# Side-chain preferences at a nanobody interface with ComFB

## The target surface

The nanobody covered a largely helical surface of the bacterial competence protein ComFB. On this surface, a patch of aromatic and aliphatic side chains lay among lysines, glutamates and an arginine, and a neighboring loop supplied a further glutamate.

Target sequence: MELYNYMEEVVYRYVDEVLKKFDNEVCKCEKCRLDIIALALNNLPPRYTVTEKGKLFTKVKEMESQYGVDIIREITKAIEVVSKKPRHDC

Starting nanobody (VHH) sequence: QVQLQESGGGLVQAGGSLRLSCTTSGFTHYIILVSWFRQAPGEEREFVGRINRDTSSTRYADSVKGRFTISRDNAKNTFYLQMNSLKTEDTAVYYCAADVFLYDGYYWGQGTQVTVSS

Every structure and binding outcome described here was computed, and none was measured. Residues are numbered sequentially along each chain, without an antibody numbering scheme.

In the starting model, all three complementarity-determining regions (CDRs) of the binder met the target. In CDR1, H29 and Y30 lay against target V69, with Y30 also reaching target I72, while I32 and L33 covered target K21 and F22. In CDR2, N52 and S57 hydrogen-bonded to target E80, and R50 and D54 formed salt bridges with target E25 and R73, respectively. In CDR3, F101 sat among target Y14, E17, V18 and I72, while D99 and the backbone of V100 and Y103 held target K21.

All mutations were in the binder. Each mutant was made from, and compared with, the working design, meaning the best-ranked sequence up to that point.

## CDR2 and the flanking loops

The D54E mutant was a better predicted binder than the starting nanobody and became the working design. In CDR2, D54 had rested against target R73 and formed a salt bridge with it. The glutamate touched both target R73 and K77, although the salt bridge was absent from this model. Its extra methylene group probably let the acidic side chain reach farther along this basic stretch of helix.

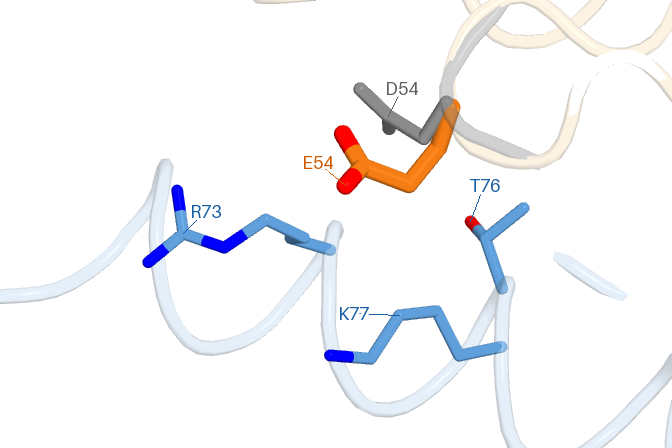
The D54E site is shown with the old side chain in gray, the new one in orange, and target R73, T76 and K77 in blue. Throughout, dashed lines are the polar contacts of just the one model drawn; a bond that most other predictions lack is treated as absent in the text.

L102V, in CDR3, was computed to be strongly unfavorable. The leucine had leaned on target E17, whereas the mutant could not be placed reliably on the target. Valine is also hydrophobic, but it branches at the β-carbon and restricts the backbone more, which may have conflicted with the shape of the loop.

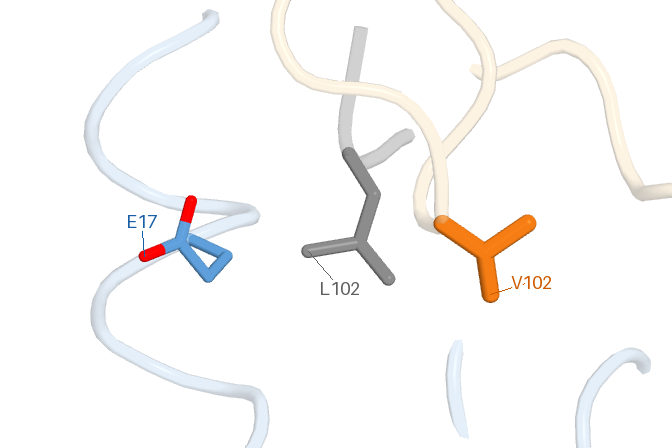
Binder mutation L102V is shown beside target E17.

Combining E54K with S57G in CDR2 greatly reduced predicted binding. E54 had contacted target R73 and K77, and S57 had hydrogen-bonded to target E80, but the mutant gave no dependable model of the complex. Lysine would bring a positive charge up to basic residues, and glycine would remove the serine hydroxyl. Either change, or both, could have been responsible.

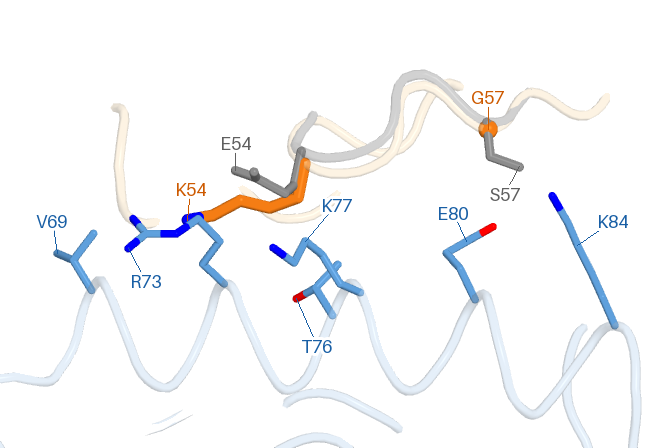
The E54K/S57G mutant is laid onto the earlier design's pose, with target residues including R73, K77 and E80.

The CDR2 mutant N52M ranked far worse than the working design. The asparagine had nestled against target E80 and hydrogen-bonded to it, and with methionine the binding mode became uncertain. A long side chain may have been difficult to accommodate where the loop met the helix.

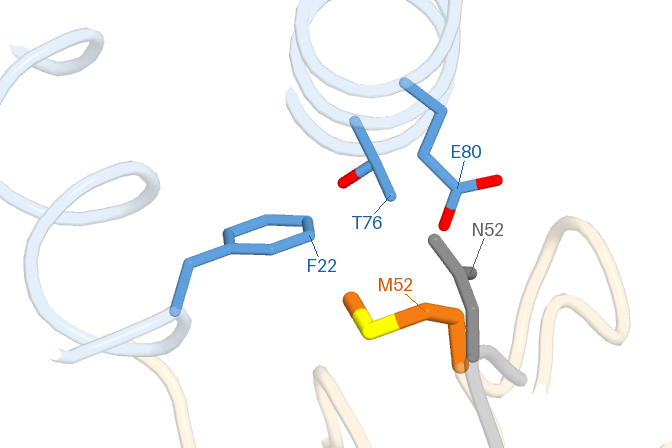
Target F22, T76 and E80 are drawn around binder mutation N52M.

Y30L in CDR1, together with Y103F in CDR3, gave a much poorer predicted binder. Y30 had covered target V69 and I72, and Y103 had hydrogen-bonded through its backbone to target K21. No trustworthy arrangement emerged for the mutant. Phenylalanine could in principle keep a backbone bond, so loss of the ring at position 30 seemed the likelier cause, but the mutations were not examined separately.

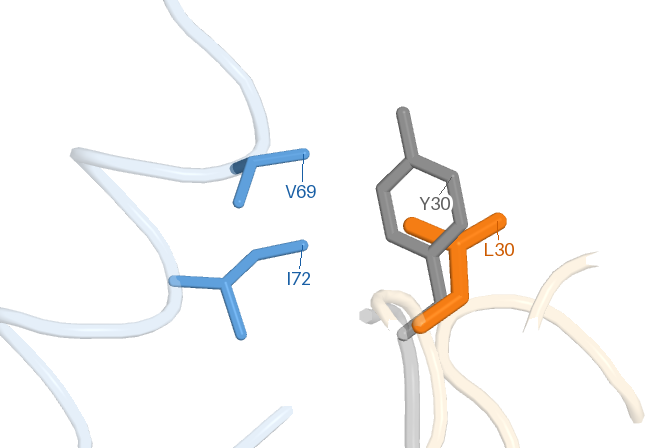
Binder mutation Y30L is shown with target V69 and I72.

## The helix carrying target V69 and E80

With S57R in CDR2, predicted binding was sharply reduced. The serine had donated a hydrogen bond to target E80, and the arginine mutant had no well-defined position on the target. Although arginine complements glutamate in charge, it was probably too large for a site that serine already spanned.

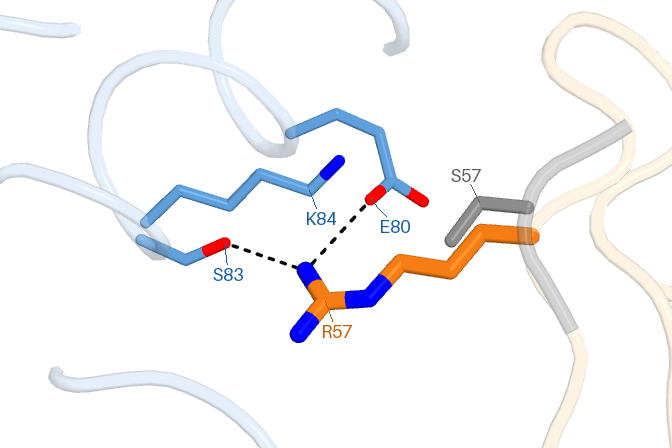
Binder mutation S57R appears alongside target E80, S83 and K84.

The pair Y30R and N52E, in CDR1 and CDR2, was computed to be highly unfavorable. The complex was too uncertain for new contacts to be assigned, but the old ones suggested two difficulties. Arginine would put a charge where Y30 had covered the hydrophobic target residues V69 and I72. Glutamate would put a longer, negative side chain where N52 had bonded to target E80. Their contributions could not be separated.

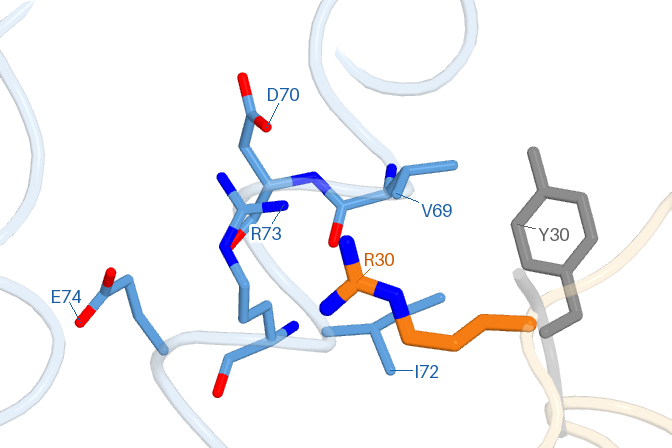
Y30R is shown with the mutant laid onto the earlier design's pose, near target V69, D70, I72, R73 and E74.

S57V left predicted binding essentially unchanged, and the working design kept its serine. Valine exchanged the hydrogen bond to target E80 for a packing contact with the same residue. Elsewhere, the salt bridges from binder R50 to target E25 and from binder D99 to target K21 were lost. Taken with S57R, this suggested that compact size mattered more at position 57 than the hydroxyl itself.

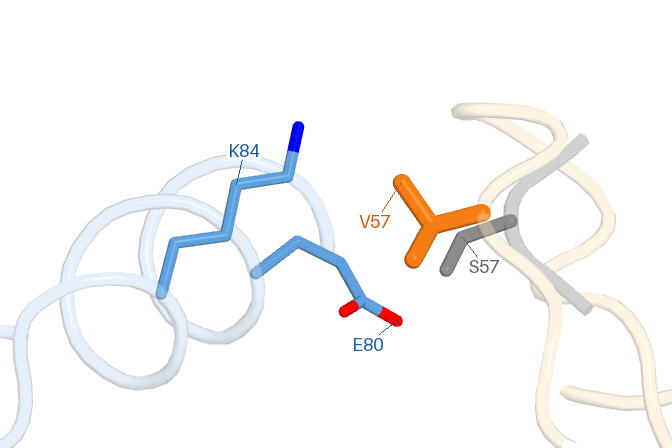
Target E80 and K84 are drawn next to binder mutation S57V.

The N52V mutation improved predicted binding and was carried forward with D54E. Valine gave up the hydrogen bond to target E80 but stayed in contact with that residue and also met the ring of target F22. Nearby, binder T55 gained a hydrogen bond to target E80. A short hydrophobic side chain apparently fitted this space where the longer methionine had not, while the threonine supplied a replacement polar partner for the carboxylate.

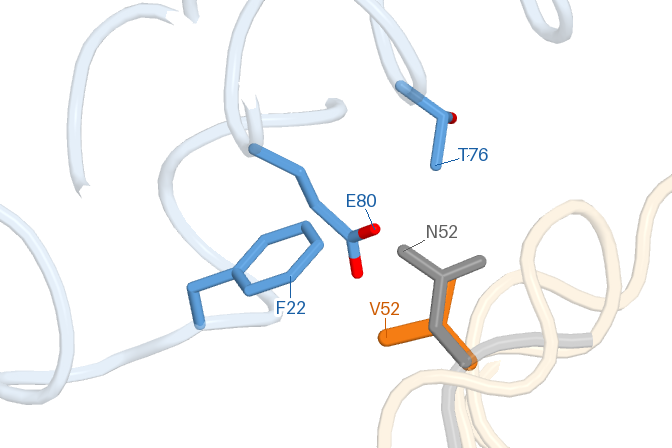
Binder mutation N52V is shown among target F22, T76 and E80.

T55Q, also in CDR2, ranked worse than this new working design. Like threonine, glutamine lay against target K77 and E80, and it added both packing and a hydrogen bond with target T76. However, the hydrogen bond to target E80 disappeared, as did the contacts of binder V52 with target E80 and of binder E54 with target K77. The longer side chain seemed to gain its new partner at the expense of its neighbors' fit.

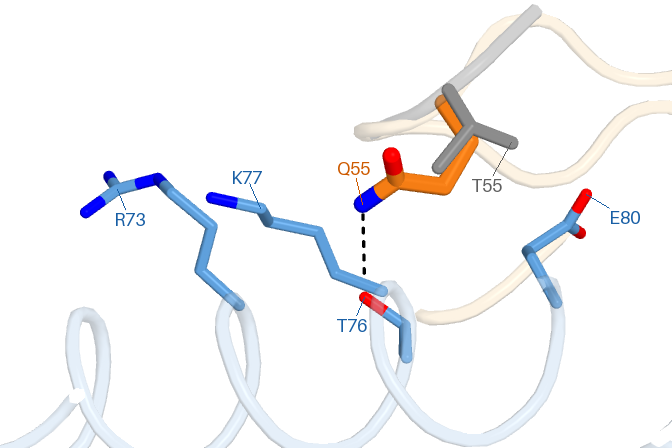
The view of binder mutation T55Q includes target R73, T76, K77 and E80.

## The hydrophobic patch and target K21

F101K, in CDR3, produced a far poorer predicted binder. The phenyl ring had been lodged among target Y14, E17, V18 and I72, and the lysine mutant could not be positioned with any certainty. Lysine might have paired with target E17, but a flexible, charged chain was presumably a poor substitute for a broad ring in this mostly nonpolar site.

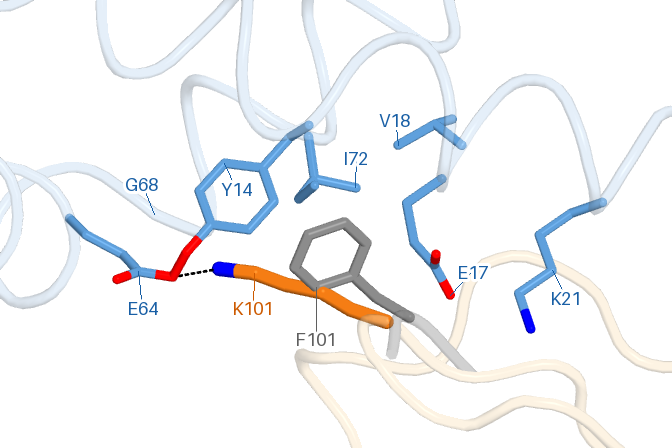
Binder mutation F101K is shown with target residues including Y14, E17, V18, K21 and I72.

The mutant carrying H29E in CDR1 and D99L in CDR3 ranked better, and both mutations entered the working design. E29 touched target V69, as the histidine had. L99 lost the aspartate's salt bridge to target K21 but remained against that side chain. Leucine may have suited the aliphatic stem of the lysine, which already had polar partners in the CDR3 backbone. The gain could not be assigned to either mutation alone.

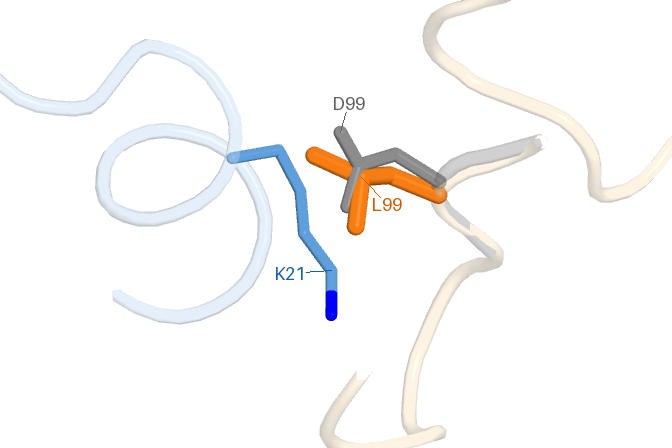
Binder mutation D99L is shown against target K21.

Predicted binding fell steeply with the CDR1 mutation L33D. In the working design, the leucine had rested on target F22, whereas the mutant yielded no credible complex. Burying a carboxylate against an aromatic ring would sacrifice hydrophobic contact and strip water from a charge, which probably accounted for the result.

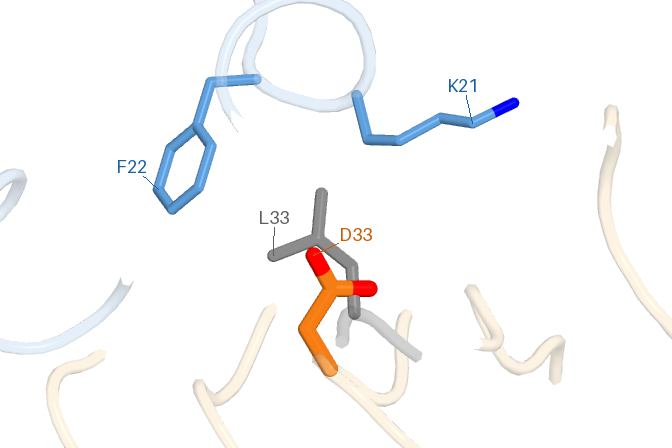
Target K21 and F22 are drawn beside binder mutation L33D.

## Loop positions across the interface

Together, S56G in CDR2 and G105P in CDR3 were computed to be unfavorable. Neither position made persistent contact with the target before or after mutation. Binder D104 gained a salt bridge to target K21, but binder L33, E54 and L102 lost their contacts with target F22, K77 and Y14, respectively. Glycine loosens a backbone and proline constrains it, so one or both mutations may have acted indirectly through loop shape.

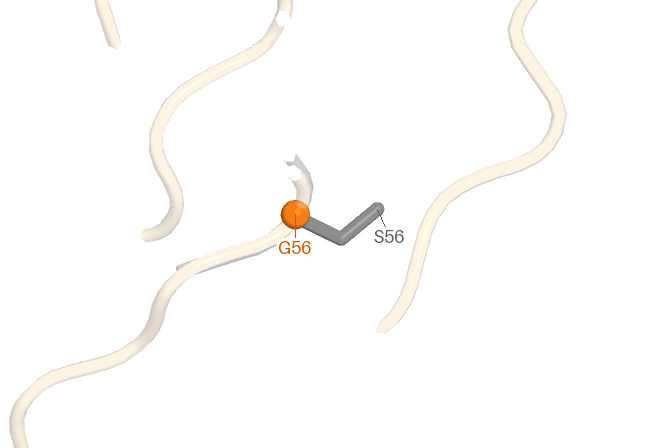
Binder mutation S56G is shown with no target residue close enough to be drawn.

The CDR2 mutant V52K ranked far worse. Valine had fitted against target F22 and E80, and with lysine the placement of the nanobody was unresolved, despite the opposite charge available nearby. Methionine, glutamate (in a double mutant) and lysine had all accompanied large losses at this position, which pointed to a limit on side-chain length regardless of charge.

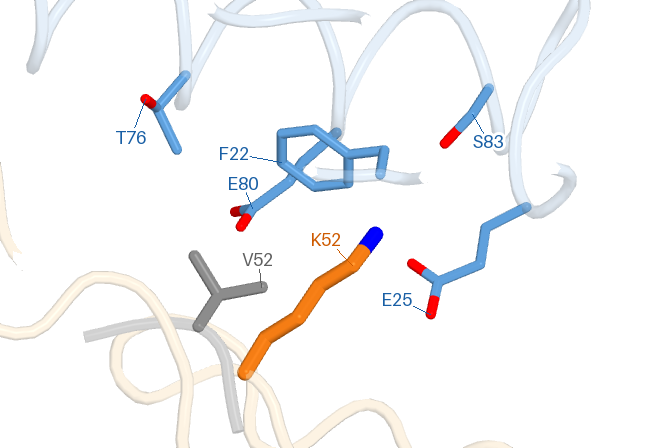
Binder mutation V52K appears with target F22, E25, T76, E80 and S83.

E29D, in CDR1, was computed to be about neutral, and E29 was retained. Both acidic side chains touched target V69, as histidine had earlier. That contact evidently depended little on the exact length of the side chain.

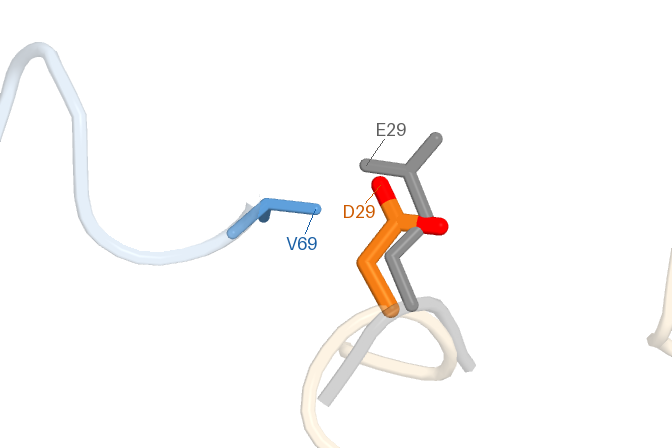
Binder mutation E29D is shown next to target V69.

L102G, in CDR3, gave a better predicted binder and was incorporated into the working design. The leucine had by then been in contact with target Y14 and E17, whereas glycine formed a backbone hydrogen bond to target E17. The contact between binder I32 and target V18 was lost. Glycine probably allowed the main chain to turn toward the glutamate. A need for backbone freedom would also explain why β-branched valine had fared so differently, although both replacements were smaller than leucine.

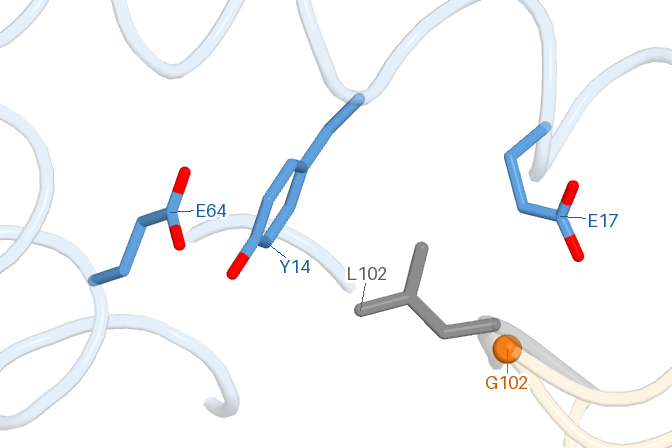
Target Y14, E17 and E64 are drawn around binder mutation L102G.

With T55R in CDR2, predicted binding was reduced. Arginine still lay along target K77 and E80 but lacked the threonine's hydrogen bond to the latter. Binder E54 gained a salt bridge with target K77, while binder L33 lost touch with target F22. As with glutamine, a longer residue had given up the bond to target E80, suggesting that the short reach of the threonine hydroxyl suited this site.

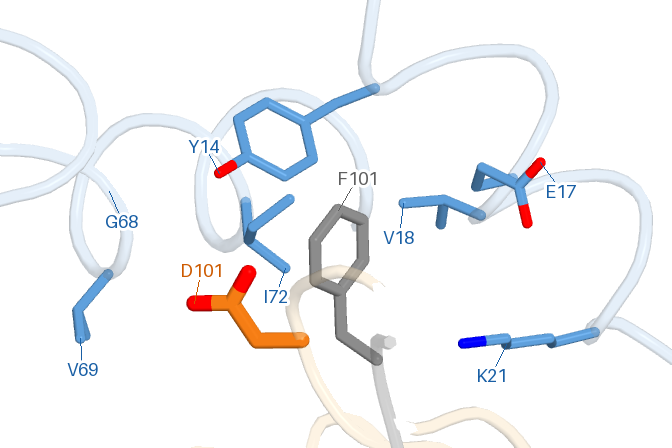
Binder mutation F101D is shown with target residues including Y14, E17, V18, K21 and I72.



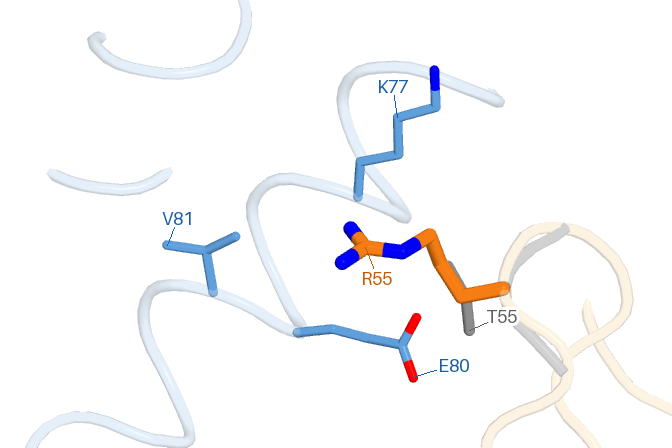
Binder mutation T55R is shown with target K77, E80 and V81.

## The whole interface

The best-ranked design carried H29E, N52V, D54E, D99L and L102G. It was a far better predicted binder than the starting nanobody, and its interface was modelled with confidence. It retained F101: the F101D mutant, examined after L102G and before T55R, ranked far worse than the working design and could not be placed reliably. Aspartate removed the ring that had met target Y14, E17, V18 and I72, and probably also repelled target E17.

Final sequence: QVQLQESGGGLVQAGGSLRLSCTTSGFTEYIILVSWFRQAPGEEREFVGRIVRETSSTRYADSVKGRFTISRDNAKNTFYLQMNSLKTEDTAVYYCAALVFGYDGYYWGQGTQVTVSS

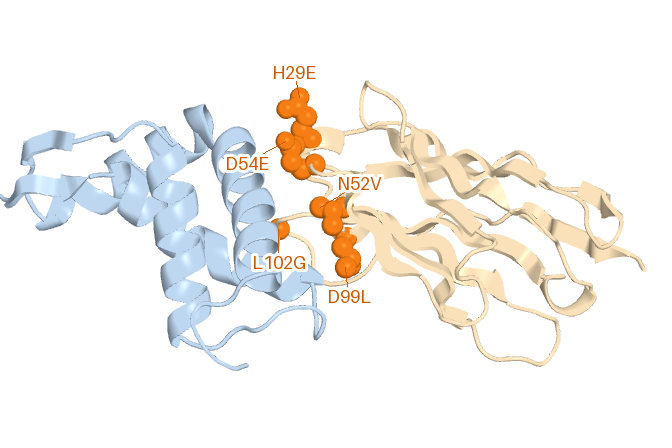
The final complex is shown with the target in pale blue, the binder in pale orange, and the side chains that differ from the start as orange spheres.

The predictions favored a binder that covered the nonpolar parts of this surface. F101 occupied the site formed by target Y14, E17, V18 and I72, while L33 and a compact V52 met target F22. Y30 covered target V69 and I72, although the case for its ring rested only on double mutants.

Around these contacts, the predictions favored an acidic residue at binder position 54, where glutamate reached target R73 and K77 and formed a salt bridge with R73 in the final model. Small residues suited the approach to target E80, with threonine at binder position 55 and serine or valine at 57. Binder R50 and R59 paired with target E25 but were never varied. In CDR3, backbone hydrogen bonds joined G102 to target E17, and V100 and Y103 to target K21. Binder L99 and E29 were favored as a pair, and aspartate served about equally well at 29.

The predictions disfavored charged replacements at binder positions 33, 52 and 101, long side chains at 52, 55 and 57, valine at 102, and the combined backbone changes at 56 and 105. A nearby opposite charge on the target did not rescue lysine at 52 or 101, or arginine at 55 or 57, so a side chain's fit appeared to matter more at these sites than its prospect of forming a salt bridge.